# Minibinder mutations against a Flavobacterium glycosyltransferase 2-like domain

The target was a glycosyltransferase 2-like domain-containing protein from Flavobacterium.

Target sequence: MLAIIIPYYKLTFFEATLQSLAAQTCQDFKVYIGDDASPENPAMLLEKYKGKFDFVYHRFATNLGGTSLTKQWERCITLSGNEEWLMILGDDDVLGRM

Starting binder sequence: RLRVVHMILVFRKRHAARVLAAAQRAFDEIEARADEPEASVRVPVPLRDDDGRPTIASIDLTLRDGRVTVTYIDPNGKQISPAEALR

Folding the sequences together gives this model.
């Protein structure tokens, strides 16, 4: 089982990322979106993709990515469950066909 | 200053501490070179699969004009895709 961790901060390119996840023919993954206290609220965008793939969203109270990306990644990873595999996927990247 | 514009890392959850430590060292090194128009950093992260075979051997960061991309390098020096890493 694969956990896809998305450290979220910027809305600008995020829909392309979500679209690439929705386009996967194999959906054996769960997405964990960790919001780095962004000023750009993704709620309306995420509602558009509800039901297109399995995801959860959590907003953290403080920004960490501005001082340490890996600390932001680490707390996002704690959102995941018992998956054997992790993927760190940027909020401006697209996932090709797996 | 530096912006990560391309980042896909795939690894076994049990390796997360090692991967994060290597990534932190890589970001520290590339930050020290933030004024360069181009730079690259390769940080070792020797991981093994369940059979003890080497899989990912390093994380590479490439800096160009303030933009950072992150890739994997296998033990033979070959850049690998996320699908290949999941093997």
């Amino acid at each position: 089982m694969l956990a896809i961790i998305i450290p979220y901060y910027k809305l600008t390119f995020f829909e392309a990322t979500l679209q690439s996840l929705a386009a996967q023919t194999c959906q054996d993954f769960k997405v964990y979106i960790g919001d780095d206290a962004s000023p750009e609220n993704p709620a309306m965008l995420l509602e558009k993709y509800k039901g297109k793939f399995d995801f959860v969203y959590h907003r953290f109270a403080t920004n960490l990515g501005g001082t340490s990306l890996t600390k932001q990644w680490e707390r996002c990873i704690t959102l995941s469950g018992n998956e054997e595999w992790l993927m760190i996927l940027g909020d401006d990247d697209v996932l090709g066909r797996m | 200053r530096l912006r990560v514009v391309h980042m896909i890392l795939v690894f076994r959850k049990r390796h997360a501490a090692r991967v994060l430590a290597a990534a932190q060292r890589a970001f520290d090194e590339i930050e020290a070179r933030a004024d360069e128009p181009e730079a690259s950093v390769r940080v070792p992260v020797p991981l093994r699969d369940d059979d003890g075979r080497p899989t990912i051997a390093s994380i590479d960061l490439t800096l160009r004009d303030g933009r950072v991309t992150v890739t994997y390098i296998d033990p033979n020096g070959k850049q690998i895709s996320p699908a290949e890493a999941l093997r």

All structures and effects described here were computed, by comparing predicted interfaces, and none was measured.

Design 1. The starting binder, as the first parent, received F11Y, F27Y and A85Y. Binder F11 had rested against target L86 and I88, F27 against target L69 and W73, and A85 had grazed target W85. The model suggested that these mutations left affinity lower than before. Y11 kept the old contacts, but Y27 left target W73, and binder positions 10, 85 and 86 lost touch with target W85. Tyrosine's hydroxyl or bulk may have suited these nonpolar sites poorly.

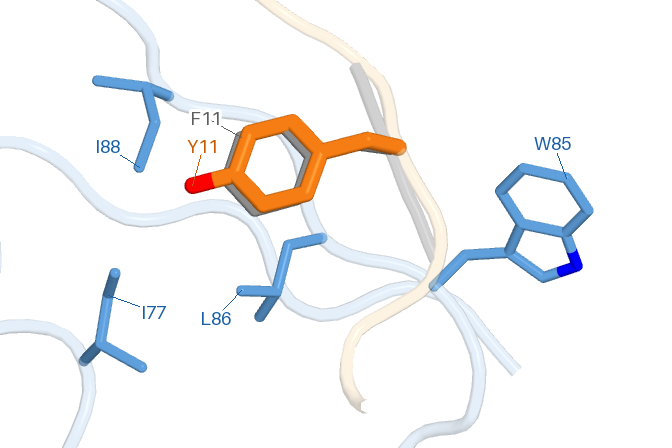
F11Y beside target I77, W85, L86 and I88, with the old side chain gray, the new one orange and target residues blue. Throughout, dashed lines are the polar contacts of just the one model drawn; the text follows the consensus of the predictions, so the two can differ.

Design 2. H6G, F27L and A85I replaced a histidine hydrogen-bonded to target D93, the ring against target L69 and W73, and the alanine near target W85. As a result, predicted affinity was neither gained nor lost, and the parent was kept. G6 bonded to target D93 through its backbone, L27 held both neighbors, and I85 settled against target W85. Position 27 apparently needed a hydrophobic side chain, though not necessarily a ring.

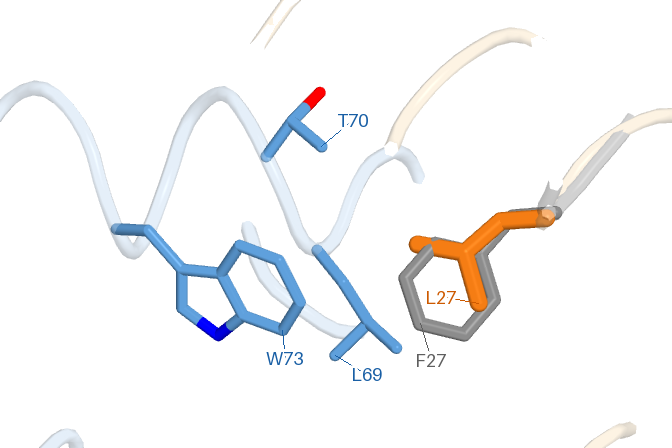
F27L with target L69, T70 and W73.

Design 3. The mutations were R3M, I8V and K13Y. Binder R3 had brushed target F13 and D92, I8 had touched target M87, L89 and D93, and K13 had hydrogen-bonded to target S80 and the G81 backbone. The combination made predicted binding weaker. M3 found no lasting partner, V8 reached only target M87, and Y13 lost those hydrogen bonds. The target loop may have preferred a flexible, positively charged donor.

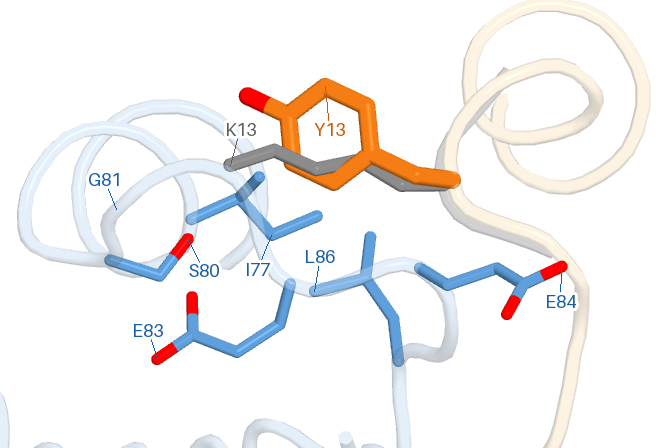
K13Y with target S80, G81, E83, E84 and L86.

Design 4. F11L, K13Y and A85S altered the ring against target L86 and I88, the lysine at the target's S80 loop, and the alanine beside target W85. The model put affinity far below the parent's. L11 no longer reached target I88, and S85 only grazed target W85. Y13 kept the loop hydrogen bonds this time, so the lost positive charge and thinner packing at position 11 were likelier causes.

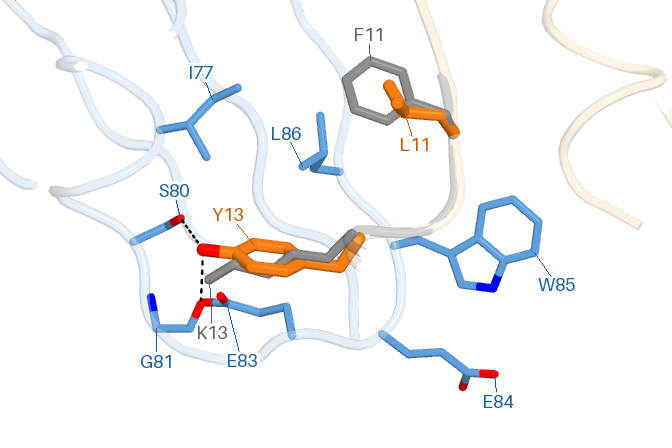
K13Y and F11L with target S80, G81, E83, E84 and L86.

Design 5. This design carried I8V, V10E and R87Q. Binder I8 had spanned target M87, L89 and D93, V10 had lain against target W85 and M87, and R87 had skimmed target W85. Affinity was predicted to be neither gained nor lost, so the parent stayed. V8 kept only target M87, while E10 and Q87 made glancing contacts. New packing, of binder M7 against target P7 and G90 and binder T55 against target W85, may have compensated.

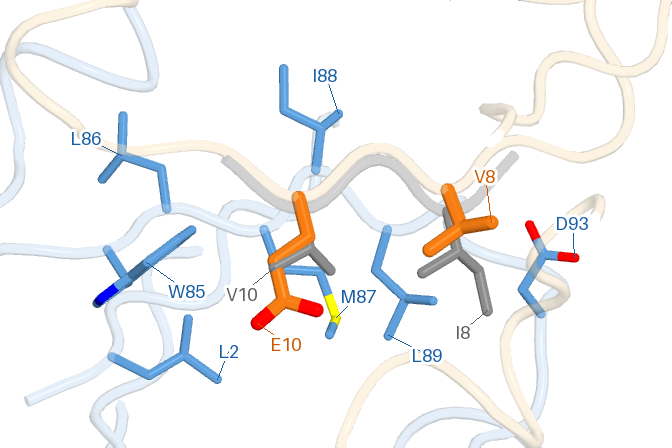
I8V and V10E with target W85, M87, L89 and D93.

Design 6. L9Q, F11R and K13Q were combined. Binder L9 and F11 had covered target W73, L86 and I88 while pairing with the target strand through their backbones, and K13 had bonded to the target's S80 loop. The mutations made predicted binding much weaker, and the model could not place the binder reliably. No contacts could be read, but polar side chains probably matched the hydrophobic patch badly.

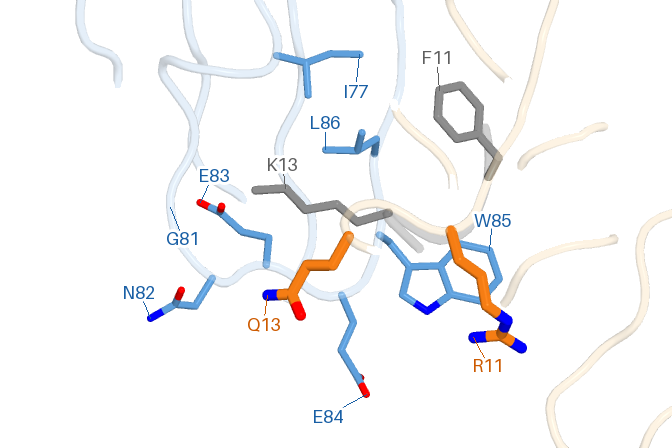
K13Q and F11R, laid onto the parent's pose, with target I77, G81, E83, E84 and L86.

Design 7. R3Y, H6A and L86M changed binder residues that had brushed target F13 and D92, hydrogen-bonded to target D93, and leaned on target W85, respectively. The model suggested that affinity stayed where it was, and the parent was retained. Y3 had no steady partner, A6 only grazed target D93, and binder M86 still met target W85. As in design 2, the histidine side chain seemed dispensable.

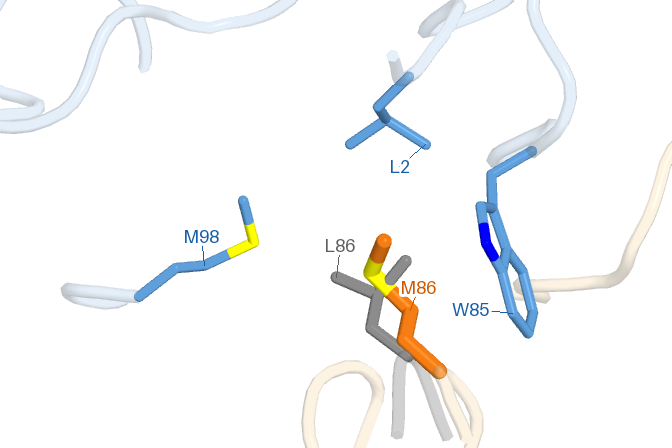
Binder mutation L86M with target L2, W85 and M98.

Design 8. F11Y and F27Y, at the rings against target L86 and I88 and target L69 and W73, were joined by Q24E. Binder Q24 had hydrogen-bonded to target S68 and T70. As a result of these mutations, predicted affinity was lost. Y27 kept its contacts, but Y11 lost target I88, and E24 touched target T70 without either hydrogen bond. Glutamate's lack of a side-chain donor may have mattered, although design 1 had declined with the same tyrosines and Q24 intact.

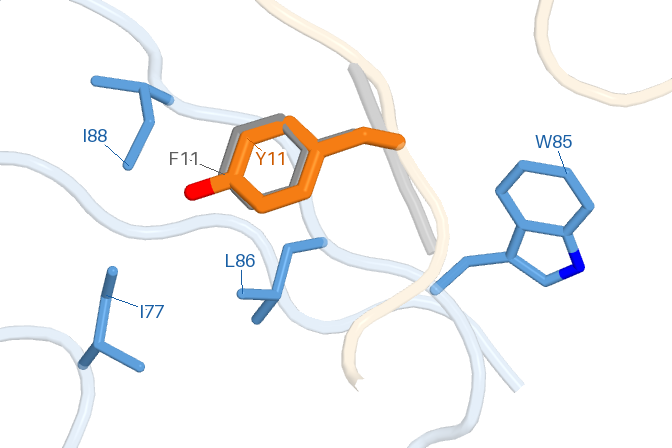
F11Y with target I77, W85, L86 and I88.

Design 9. The mutations were H6D, M7A and A22L. Binder H6 had bonded to target D93, M7 had lain against target W73 and I88 with backbone bonds to target G90 and D93, and A22 had no steady contact. Together they made modelled binding weaker. D6 put a negative charge beside target D93, A7 kept only the backbone bond to that residue, and L22 stayed clear of the target. Both repulsion and lost hydrophobic contact were plausible causes.

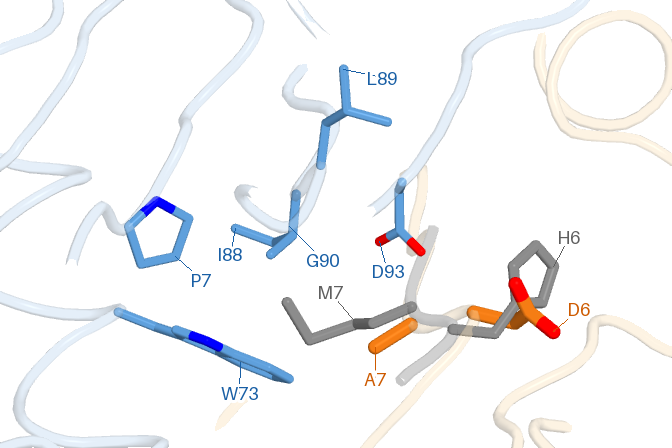
M7A and H6D with target W73, I88, G90 and D93.

Design 10. I8R, K13P and L20K were introduced. Binder I8 had touched target M87, L89 and D93, K13 had bonded to target S80, G81 and E84, and L20 had sat against target W73, E74 and I77. The model suggested a large fall in affinity. R8 and K20 formed salt bridges with target D93 and E74, respectively, but gave up their old hydrophobic partners. P13, lacking a donor, lost the loop hydrogen bonds, and binder R12 lost its salt bridge to target E84. The new ion pairs apparently could not make up for this.

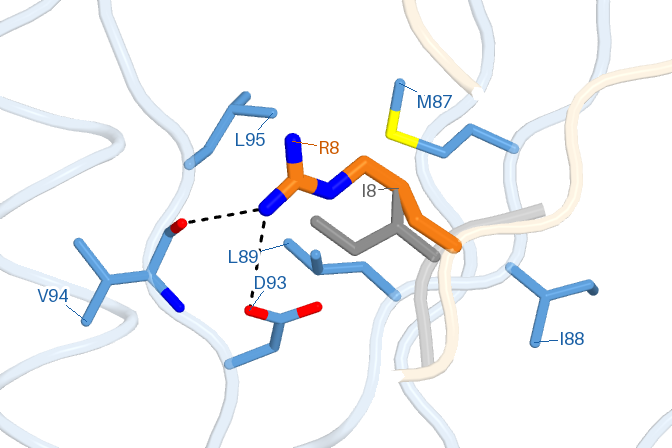
I8R with target M87, L89, D93, V94 and L95.

Design 11. M7L, L9Y and L20Y changed the binder residues gathered around target W73, with M7 and L9 also touching target I88 and L20 touching target E74 and I77. As a result, much of the predicted affinity was lost. L7 and Y9 kept their partners, while Y20 lost target W73. The contacts did not explain so large a drop, though the tyrosines may have crowded the site.

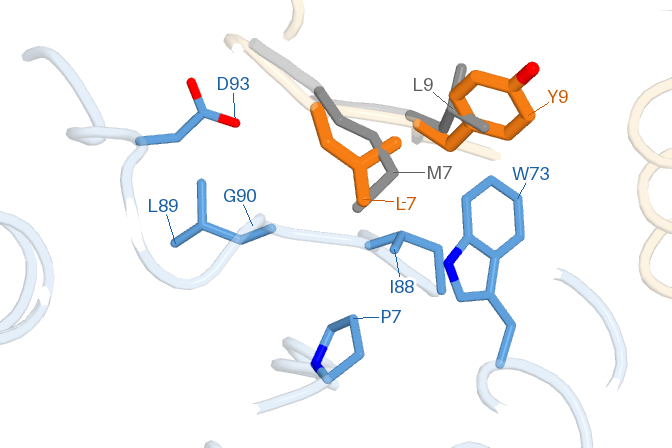
M7L and L9Y with target W73, I88, G90 and D93.

Design 12. M7V, I8Y and F11N all fell in the binder's first strand, where M7 had contacted target W73 and I88, I8 target M87, L89 and D93, and F11 target L86 and I88. They made predicted binding far weaker, with no trustworthy placement of the binder. Shorter side chains at 7 and 11 may have uncovered the hydrophobic patch, but the effect of Y8 could not be separated.

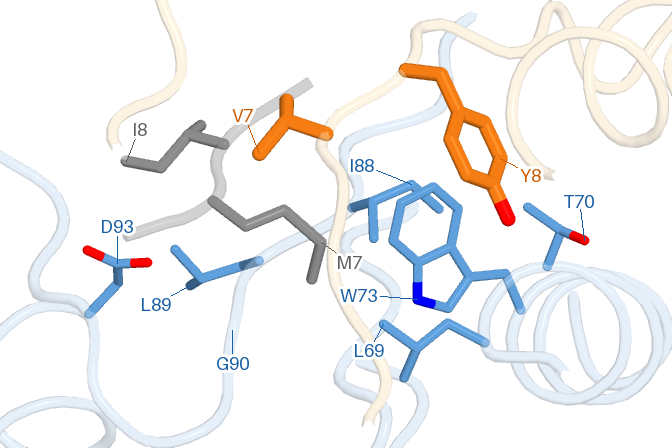
M7V and I8Y, laid onto the parent's pose, with target W73, I88, L89 and D93.

Design 13. R3Y and V4I changed binder loop residues that had lightly touched target D92, along with target F13 and L69, respectively. I8V shortened the side chain against target M87, L89 and D93. The model left affinity lower than the parent's. Y3 made no lasting contact, I4 grazed only target D92, and V8 again kept only target M87. R3Y and I8V had each appeared in a neutral design, so V4I or an accumulation of small losses may have been responsible.

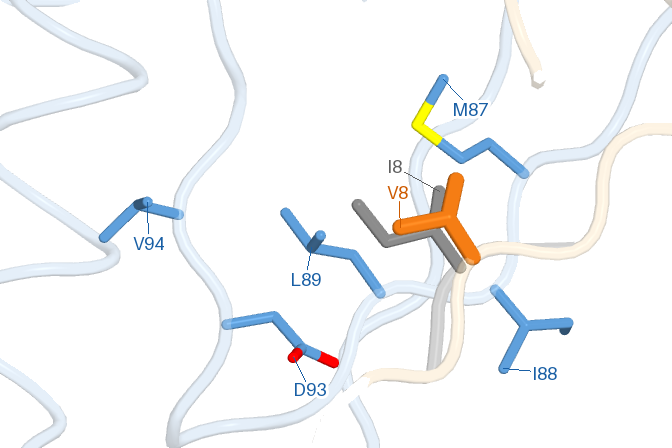
I8V with target M87, L89 and D93.

Design 14. K13R, R33H and A85V were made together. Binder K13 had bonded to target S80 and the G81 and E84 backbones, R33 had no steady contact, and A85 had grazed target W85. As a result, predicted affinity was gained, and this design became the parent. R13 kept the lysine's bonds, touched target N82, and added a salt bridge and a hydrogen bond to the backbone at target E83. V85 sat against target W85, and H33 stayed away from the target. Arginine's broad, donor-rich tip probably suited the acidic loop, although it was not tested alone.

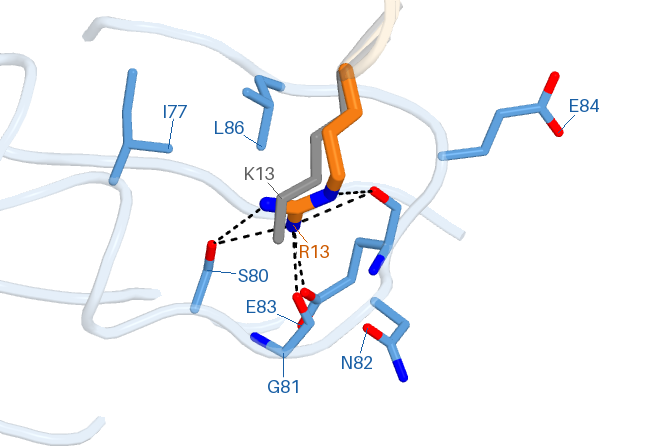
K13R with target S80, G81, N82, E83 and E84.

Design 15. The new parent received R1L, L9F and L20H. Binder R1 had no steady contact, L9 had rested on target W73, and L20 on target W73, E74 and I77. The mutations made predicted binding weaker. L1 remained free and F9 touched target W73 and I88, but H20 traded the leucine's contacts for target T70, hydrogen-bonding to its backbone. As with lysine and tyrosine at position 20, contact with target W73 was lost, which may have been the cost.

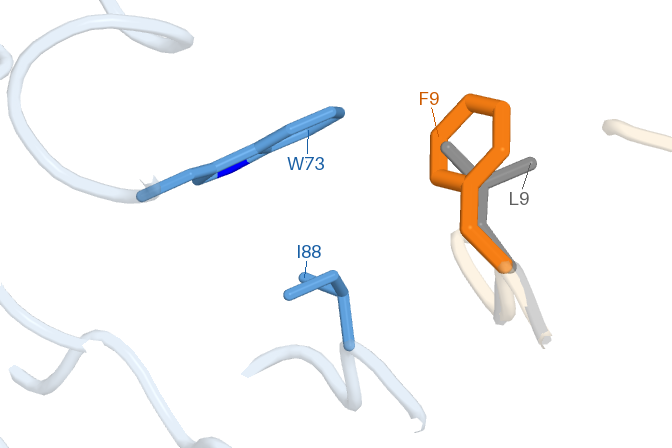
L9F with target W73 and I88.

Design 16. R3H, R12K and F27A came next. Binder R3 had been near the like charge of target K10, R12 had formed a salt bridge with target E84 and touched target W85, and F27 had covered target L69, T70 and W73. The model suggested that affinity fell. H3 met target Y9 and K12 kept the arginine's contacts, but A27 reached nothing. Losing the large hydrophobic side chain was the likeliest reason.

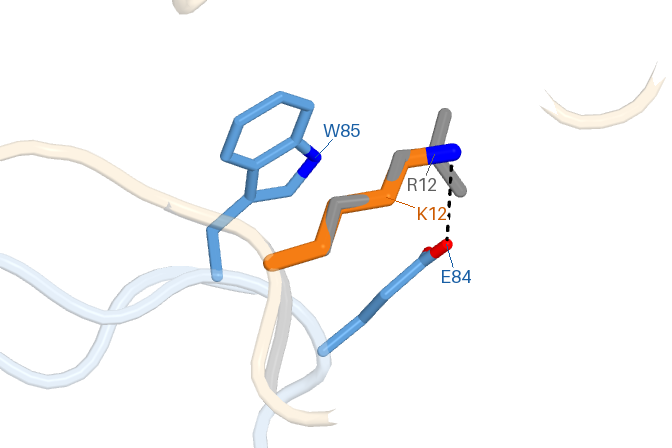
R12K with target E84 and W85.

Design 17. F11Y, R13E and L86E altered the ring against target L86 and I88, the arginine paired with target E83, and the binder leucine against target L2 and W85. Predicted affinity was lost by a wide margin, and the binder's position became uncertain. E13 would have faced target E83 and E84 with a like charge, and binder E86 would have put a charge on a nonpolar surface. Either could have contributed, as could Y11.

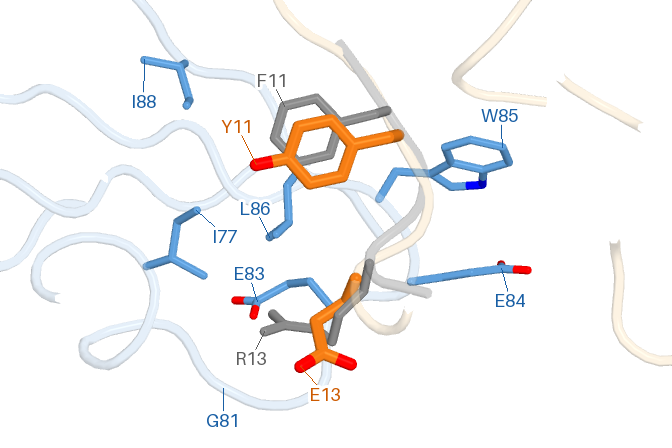
R13E and F11Y with target E83, E84, L86 and I88.

Design 18. The mutations were F11R, R14Y and Q24E. Binder F11 had lain against target L86 and I88, R14 had no steady partner, and Q24 had bonded to target S68 and T70. They made modelled binding much weaker and left no dependable pose. As in design 6, arginine at position 11 probably could not replace a ring among hydrophobic neighbors.

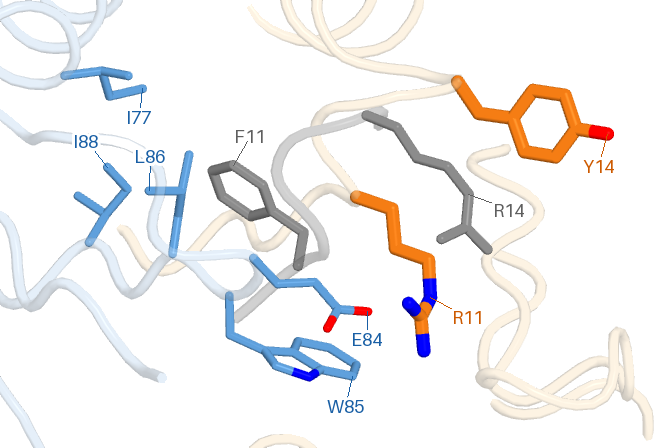
F11R and R14Y, laid onto the parent's pose, with target I77, E84, L86 and I88.

Design 19. R25A, I80P and P82A changed binder residues that had made no steady target contact. The model suggested that they left affinity higher than before, and they were kept. A25 and P80 still had no partner, but binder A82 and A83 met target M98. Binder L86 left target W85 and lay against target L2, C26, D28 and M98, and an unfavorable approach of binder D50 to target E84 disappeared. Moving the proline from the second helix into the preceding loop may have repositioned that helix, though no mutation was isolated.

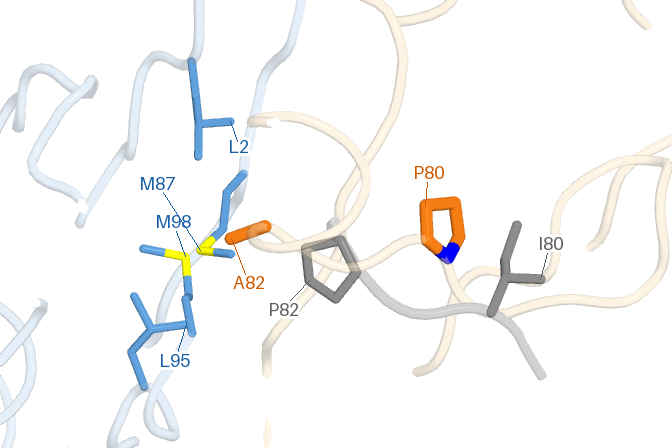
P82A and I80P, with the parent laid onto the new pose, beside target L2, M87, L95 and M98.

The best design overall was design 19, which carried K13R, R25A, R33H, I80P, P82A and A85V. Its interface was modelled with confidence, and it was predicted to bind far better than the starting binder.

Final binder sequence: RLRVVHMILVFRRRHAARVLAAAQAAFDEIEAHADEPEASVRVPVPLRDDDGRPTIASIDLTLRDGRVTVTYIDPNGKQPSAAEVLR

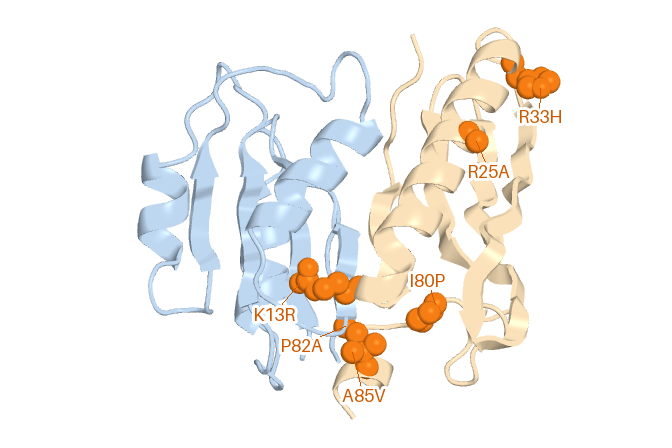
The whole final complex, with the target pale blue, the binder pale orange and side chains that differ from the start as orange spheres.

The predictions favored a binder strand paired with the target backbone at L86, I88 and G90, with hydrophobic side chains covering target W73, L86 and I88. Binder M7, L9 and F11 supplied these, backed by L20 and F27 on the first helix. Every design that replaced M7, L9, F11 or L20 was predicted to bind less well, though always with other mutations present. Position 27 tolerated leucine, and isoleucine at position 8 covered more of the target than valine.

Around this core, the predictions favored arginine at binder position 13 for the target loop from S80 to E84, a positive residue at 12 for target E84, and glutamine at 24 for target S68 and T70. On the second helix they favored alanine at 82 against target M98, with proline at 80, and hydrophobic residues at 85 and 86. Binder position 6 tolerated glycine or alanine. The changes to avoid, on these predictions, were acidic residues facing target D93 or E83, polar or charged residues in the hydrophobic core, tyrosine at 9, 11, 20 or 27, and alanine at 7 or 27.